# Exploring a nanobody interface with an archaeal B box protein

A lone tryptophan on a helix marks the site studied here, on a B box-type domain-containing protein from an archaeon. The site also takes in charged helical side chains, exposed strand backbone and loops bearing aromatic rings. Every structure and every effect on binding described here was predicted by computation, and none was measured.

Target sequence: MKKEVTQNKWFCDVCEREGSYNGKCELCEKEFCYVCEFIGFNPTHIMICKDHQKDDKMKDCIRSFEEKWRKLKSDMKEELIRKLNERGTN

Starting nanobody (VHH) sequence: QVQLQESGGGLVQPGGSLRLSCAASGTDIDFYNMGWYRQAPGKERELVASIPSFFGTYYAESVEGRFTISRDNVKNTLYLQMNSLKPEDTAMYYCRDYFYDSWGQGTQVTVSS

Residues are numbered sequentially along each chain, without an antibody numbering scheme. In the starting model, the binder's CDR1 loop lay along target residues Phe38 to Asn42 and reached Trp69. CDR2 met the target's Tyr34 and His45, while CDR3 spanned its Glu37, Gln53 and the helix around Ile62. Each variant was built on, and compared with, the best design so far, called the baseline.

## 1. N33Y/D101T

The N33Y/D101T variant was predicted to be a worse binder than the starting design, which remained the baseline. In CDR1, Asn33 had hydrogen-bonded through its side chain to the backbone of target Phe38 and Gly40. Tyrosine exchanged those bonds for broader packing and a bond to target His45. In CDR3, Thr101 only grazed target Gln53, where aspartate had packed. Either edit could have been responsible.

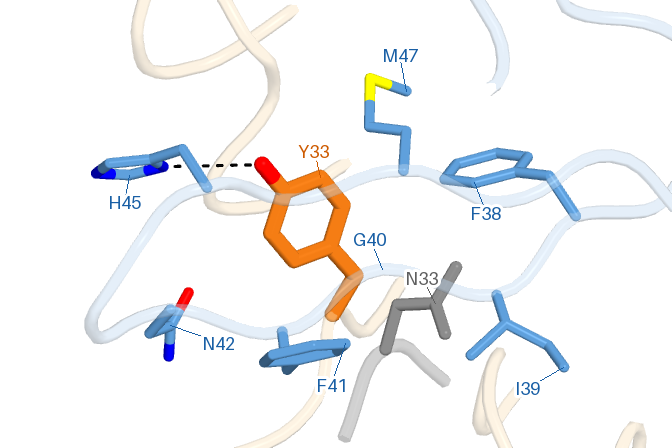
N33Y is shown near target Phe38, Gly40 and His45, with the old side chain gray, the new one orange and target residues blue. Only one of the repeated predictions is pictured each time, with dashes for its possible hydrogen bonds; the discussion ignores those that don't recur across predictions.

## 2. F55I/Y98K

The F55I/Y98K edits severely compromised predicted affinity and were dropped. CDR2 position 55 moved its contact from target His45 to Met47. In CDR3, lysine gave up Tyr98's packing against target Glu37 and its backbone hydrogen bond to target Gln53. Binder Asn33 also lost hydrogen bonds, suggesting that the disturbance spread beyond the edited loops.

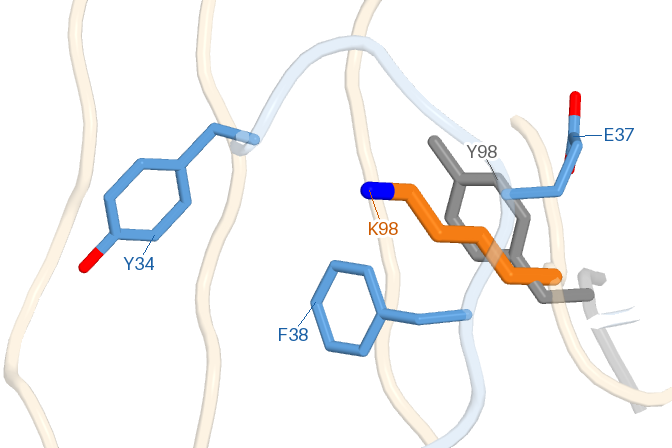
Y98K is shown with target Tyr34, Glu37 and Phe38.

## 3. Y32F/N33A

According to the structural model, Y32F/N33A decreased binding, so the baseline stood. Binder Phe32 preserved the ring's contacts with target Phe41, Ile62 and Glu66, but had no hydroxyl to bond with the glutamate. Next to it in CDR1, Ala33 lost the hydrogen bonds to the target backbone. This variant alone could not tell the two losses apart.

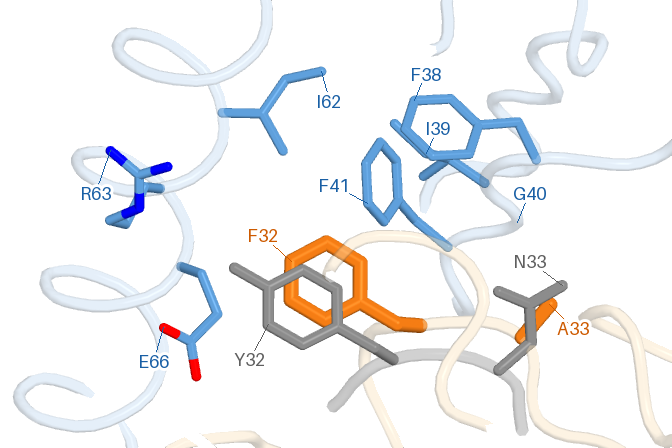
Y32F/N33A is shown with target Phe38, Gly40, Phe41 and Glu66.

## 4. Y32H/F99Y

The Y32H/F99Y variant was expected to lose a great deal of affinity and was set aside. In the baseline, Phe99 of CDR3 nestled among target Ile39, Lys59, Ile62 and Arg63, sharing Ile62 with binder Tyr32. Both edits brought more polar rings to this partly hydrophobic patch, which may have been unfavorable, but the variant could not be placed reliably enough to say.

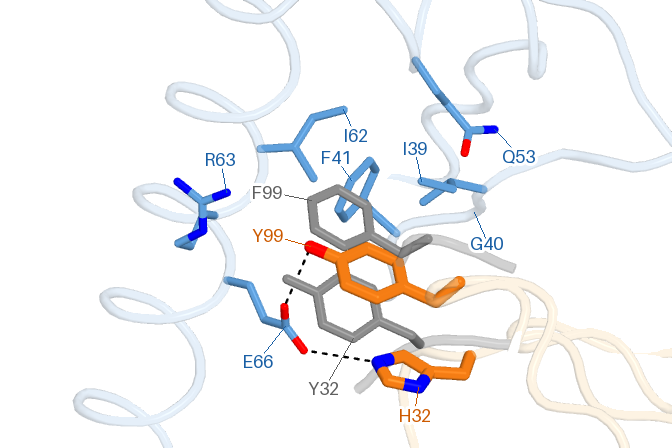
Y32H/F99Y is shown with target Ile39, Phe41, Ile62 and Glu66.

## 5. F31Y/S53D

The F31Y/S53D variant was modelled as about as good a binder as the baseline and was not adopted. In CDR1, Tyr31 kept phenylalanine's packing against target Phe41, Glu66 and Trp69, adding Pro43 while losing that against Asn42 and Phe65. In CDR2, Asp53 hardly reached target Asn42, which serine had touched. The edits may each have been neutral, or may have cancelled out.

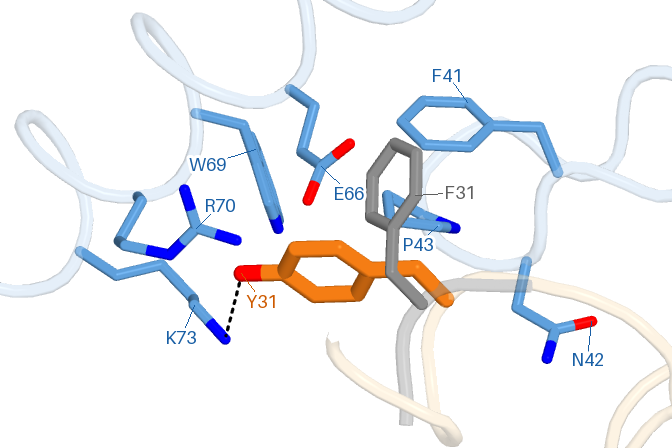
F31Y is shown with target Phe41, Pro43 and Trp69.

## 6. N33Y/F54D

The N33Y/F54D edits sharply reduced computed affinity and were discarded. They removed both the binder amide that bonded to the target backbone and a CDR2 ring that rested on target His45. No dependable arrangement of the complex emerged, so the new contacts were unknown. Tyrosine at position 33 had now fared poorly with two different partners.

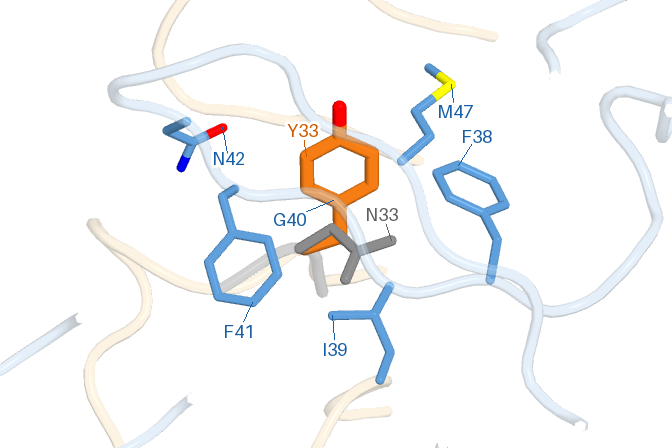
N33Y is shown with target Phe38, Gly40 and Met47.

## 7. D28V/F99R

In the model, D28V/F99R greatly decreased binding, leaving the baseline unchanged. Asp28 in CDR1 had formed a salt bridge with target Arg70, though it also lay near the like charge of target Glu66. Valine could do neither, while arginine put a charge where binder Phe99 had met target Ile39 and Ile62. The lost bridge and the added charge were plausible costs, but the variant's placement was too uncertain to confirm them.

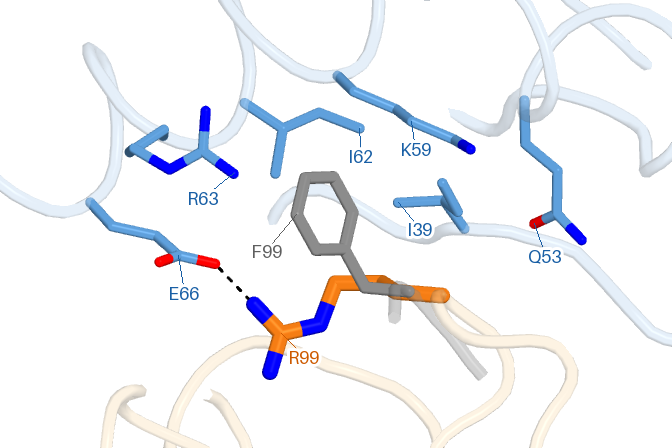
F99R is shown with target Ile39, Lys59, Ile62 and Arg63.

## 8. F31Y/F54P

The F31Y/F54P variant was predicted to gain affinity and became the baseline. This time binder Tyr31 hydrogen-bonded to target Lys73 and also leaned on Arg70. In CDR2, Pro54 kept the contact with target His45 and picked up Asn42 as binder Ser53 let go of it. Binder Pro52 settled against target Tyr34 and Phe38.

Proline restricts the backbone and may have shaped the loop favorably. Comparison with variant 5 did not isolate its effect, however, because S53D could have masked a benefit of F31Y there.

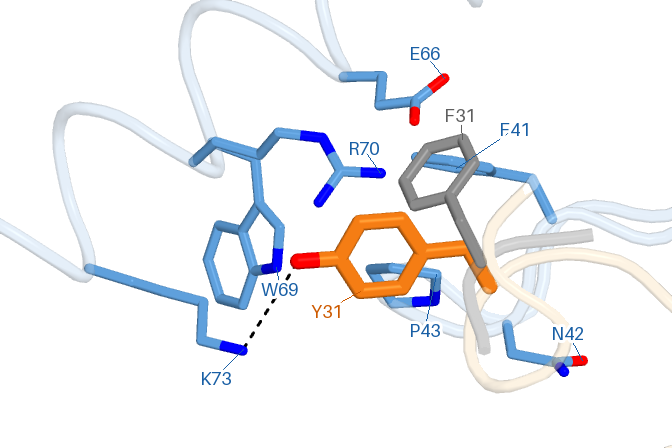
F31Y is shown with target Trp69, Arg70 and Lys73.

## 9. N33F/F55S

The N33F/F55S variant was computed to be a far worse binder than the new baseline and was rejected. Binder Phe33 packed against target Phe38, Gly40, Asn42 and Met47 but made none of asparagine's hydrogen bonds. The small Ser55 in CDR2 lost the contact with target His45. Wider packing at position 33 apparently could not make up for these losses.

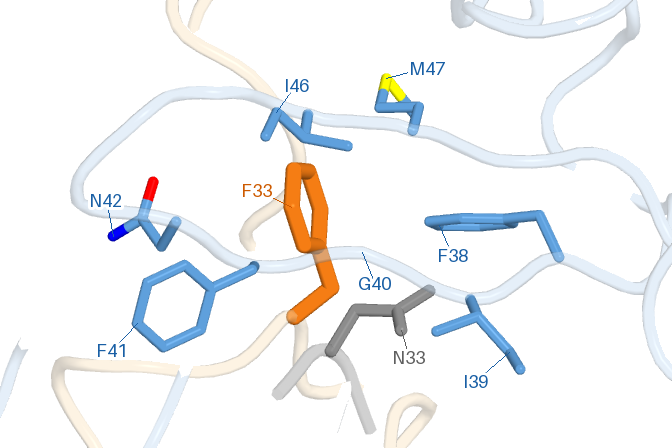
N33F is shown with target Phe38, Gly40, Asn42 and Met47.

## 10. Y32N/D101L

The Y32N/D101L edits badly compromised predicted affinity and were not kept. Asparagine lacked the ring that binder Tyr32 had laid against target Phe41 and Ile62, and leucine put a hydrocarbon where binder Asp101 had met the polar target Gln53. Either mismatch might have mattered, but the model gave no trustworthy geometry to inspect.

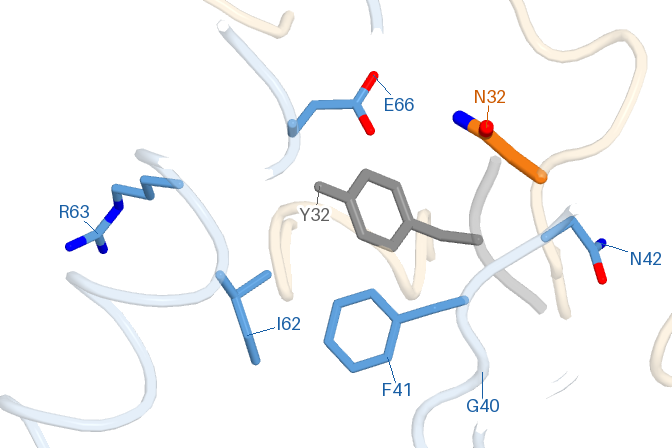
Y32N is shown with target Phe41, Ile62 and Glu66.

## 11. Y31Q/Y58A

According to the model, Y31Q/Y58A decreased binding, and the baseline held. Binder Gln31 retained the backbone bond to target Asn42 but lost tyrosine's contacts with target Phe41, Trp69, Arg70 and Lys73. In CDR2, Ala58 scarcely reached target Tyr34, where the larger ring had rested. Reduced coverage of the target's aromatic side chains was a likely cause.

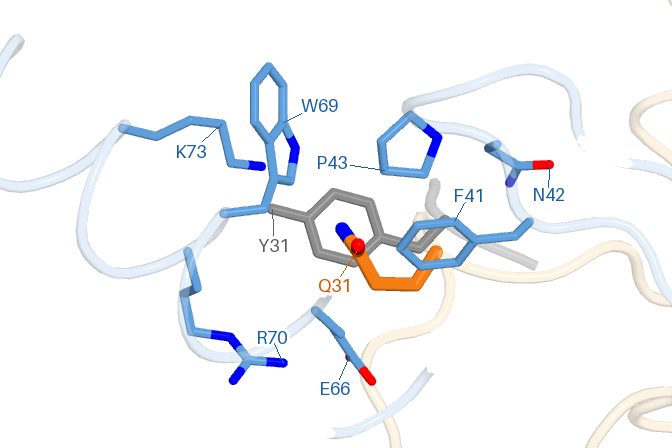
Y31Q is shown with target Phe41, Asn42 and Trp69.

## 12. Y31M/D101E

The Y31M/D101E variant was expected to gain affinity, and both edits entered the baseline. Binder Met31 gave up the bond to target Lys73 but, unlike glutamine, still packed against target Phe41 and Trp69, as suits a flexible nonpolar chain. Binder Glu101, a carbon longer than aspartate, stayed on target Gln53 and added a salt bridge to Lys59. The credit could not be divided between the edits.

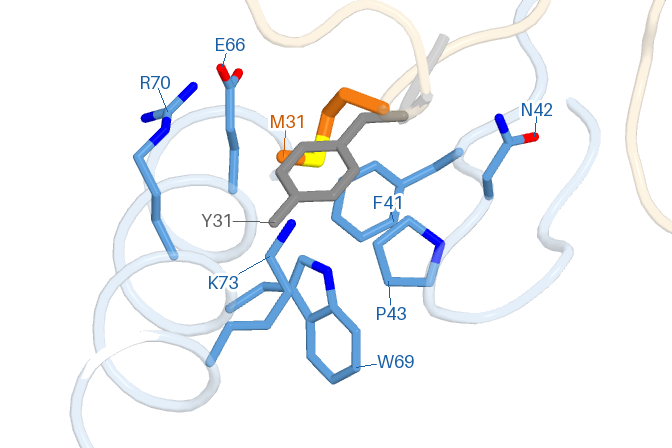
Y31M is shown with target Phe41, Pro43 and Trp69.

## 13. Y32F

The Y32F variant was predicted to bind about as well as the baseline, which kept its tyrosine. Binder Phe32 still packed against target Phe41, Ile62 and Glu66. Its hydrogen bond to Glu66 disappeared, while binder Thr27 gained one to that residue. The hydroxyl thus seemed dispensable, making N33A the likelier culprit in variant 3, although the background differed.

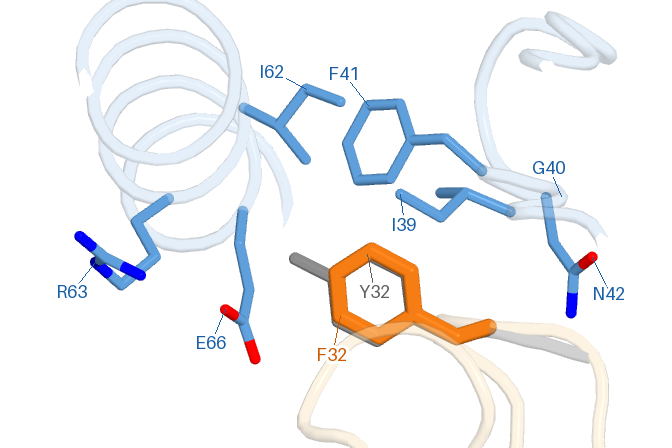
Y32F is shown with target Phe41, Ile62 and Glu66.

## 14. N33E

The N33E edit compromised computed affinity and was dropped. Binder Glu33 still touched target Phe38, but the hydrogen bonds to Phe38 and Gly40 were gone. An amide can donate hydrogen bonds to backbone carbonyls, whereas a charged carboxylate cannot. As a single edit, this was the clearest evidence that asparagine suited the position.

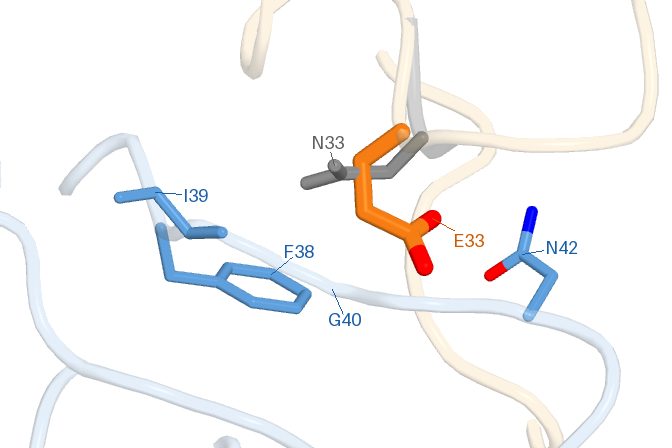
N33E is shown with target Phe38, Ile39 and Gly40.

## 15. Y32W/F99Y

In the structural model, Y32W/F99Y strongly decreased binding, and neither edit was retained. Binder Trp32 added packing against target Ile39 but lost the hydrogen bond to Glu66. Binder Tyr99 left target Lys59 and Arg63 for Gln53, and the salt bridge from binder Glu101 vanished. The larger side chains may have crowded their shared patch and displaced CDR3.

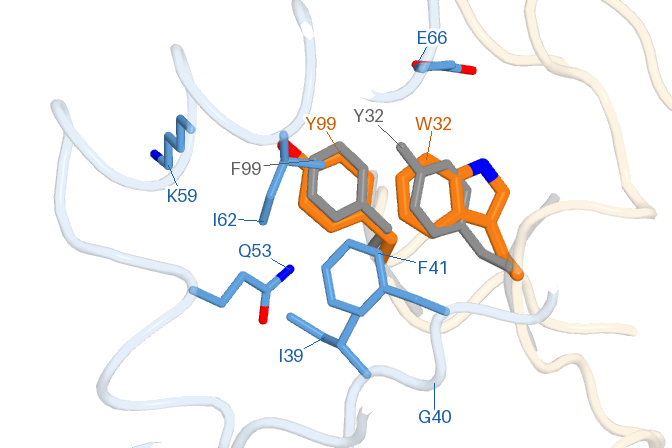
Y32W/F99Y is shown with target Ile39, Gln53, Lys59 and Ile62.

## 16. D28Q/Y58G

The D28Q/Y58G variant was predicted to lose much of the baseline's affinity and was discarded. The binder's neutral Gln28 forfeited the salt bridge to target Arg70 and found no lasting substitute. Binder Gly58, lacking a side chain, all but lost target Tyr34. Both positions had now been edited twice with poor results, though never alone.

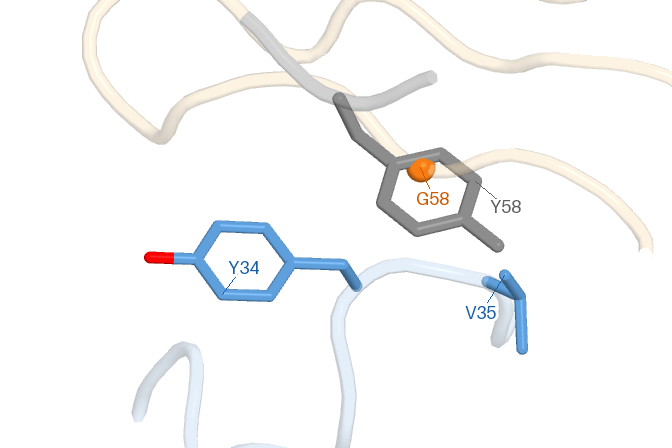
Y58G is shown with target Tyr34 and Val35.

## 17. G56D

The G56D variant was modelled as a better binder than the baseline and replaced it. Gly56 in CDR2 had made no stable contact, whereas aspartate packed against target Tyr34 and hydrogen-bonded to it. Binder Pro52 also regained that tyrosine. A carboxylate is a good partner for a phenolic hydroxyl, and the new contacts probably outweighed losses elsewhere, including the bond from binder framework Tyr37 to target Glu37.

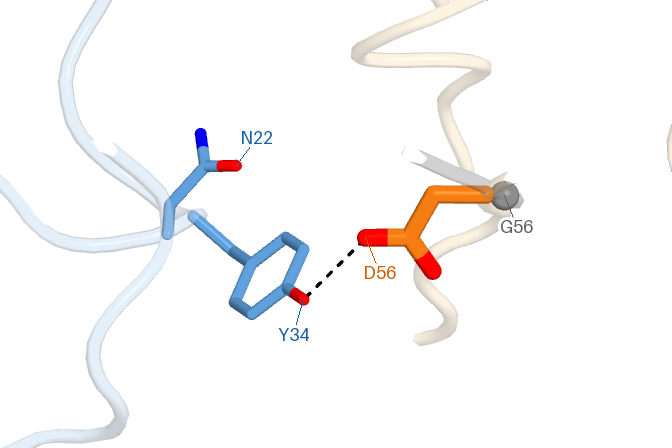
G56D is shown with target Asn22 and Tyr34.

## 18. T27K

The T27K edit lowered predicted affinity, so threonine stayed. In CDR1, Thr27 had hydrogen-bonded to target Glu66. Lysine might have paired with that glutamate, but its positive charge instead lay close to target Arg70. Exchanging a hydrogen bond for repulsion probably explained the result.

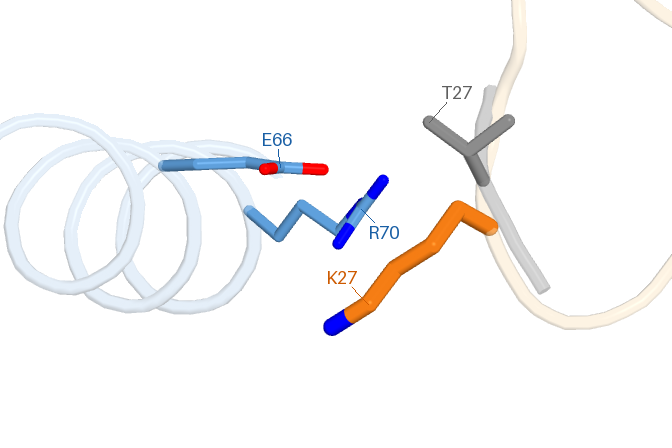
T27K is shown with target Glu66 and Arg70.

## 19. Y32T/N33R

According to the model, Y32T/N33R greatly decreased binding, and it was not carried forward. Of tyrosine's contacts, binder Thr32 kept only target Phe41. Binder Arg33 reached the backbone of target Tyr34, Cys36 and Phe38, and the nanobody shifted, costing its Pro52 and Pro54 some packing. New salt bridges to target Lys73 apparently did not compensate for the altered fit.

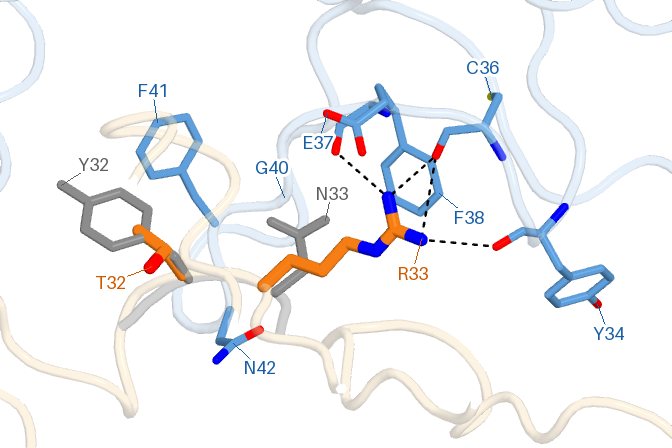
Y32T/N33R is shown with target Tyr34, Cys36, Phe38 and Phe41.

## The final design

The best design overall was variant 17, which carried F31M/F54P/G56D/D101E relative to the start. It was predicted to bind far better than the starting nanobody, and its interface was modelled with confidence.

Final sequence: QVQLQESGGGLVQPGGSLRLSCAASGTDIDMYNMGWYRQAPGKERELVASIPSPFDTYYAESVEGRFTISRDNVKNTLYLQMNSLKPEDTAMYYCRDYFYESWGQGTQVTVSS

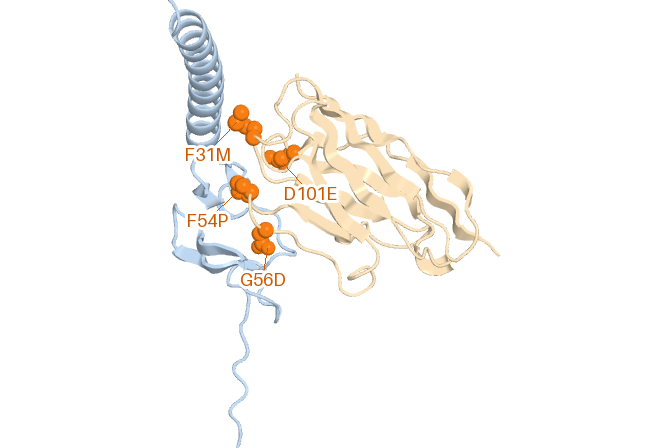
The whole final complex is shown with the target pale blue, the binder pale orange and side chains that differ from the start as orange spheres.

## What this target wants from a binder

The predictions favored a CDR1 fitted closely to the target's exposed backbone. Binder position 33 was best served by asparagine, whose short amide bonded to target Phe38 and Gly40, and every variant that replaced it fared worse. Position 32 accepted tyrosine or phenylalanine against target Phe41 and Ile62. Position 31 suited methionine or an aromatic ring able to cover target Phe41 and Trp69.

In CDR2, the favored design had proline at 54, phenylalanine at 55 beside target His45, and Asp56 and Tyr58 against target Tyr34. Only Asp56 was shown to help as a single edit. In CDR3, the design kept Tyr98 against target Glu37 and Phe99 against target Ile39 and Ile62. The binder's acidic Asp28 and Glu101 paired with target Arg70 and Lys59, and its Arg96 paired with target Glu37.

The predictions argued against lysine at binder position 27, near target Arg70. On the less direct evidence of paired edits, they also disfavored shrinking or enlarging the ring at 32, adding polarity at 99, removing the charge at 28, and stripping the rings from 55, 58 or 98. Overall, they favored adding contacts around the edge of the interface while preserving its central hydrogen bonds and nonpolar packing.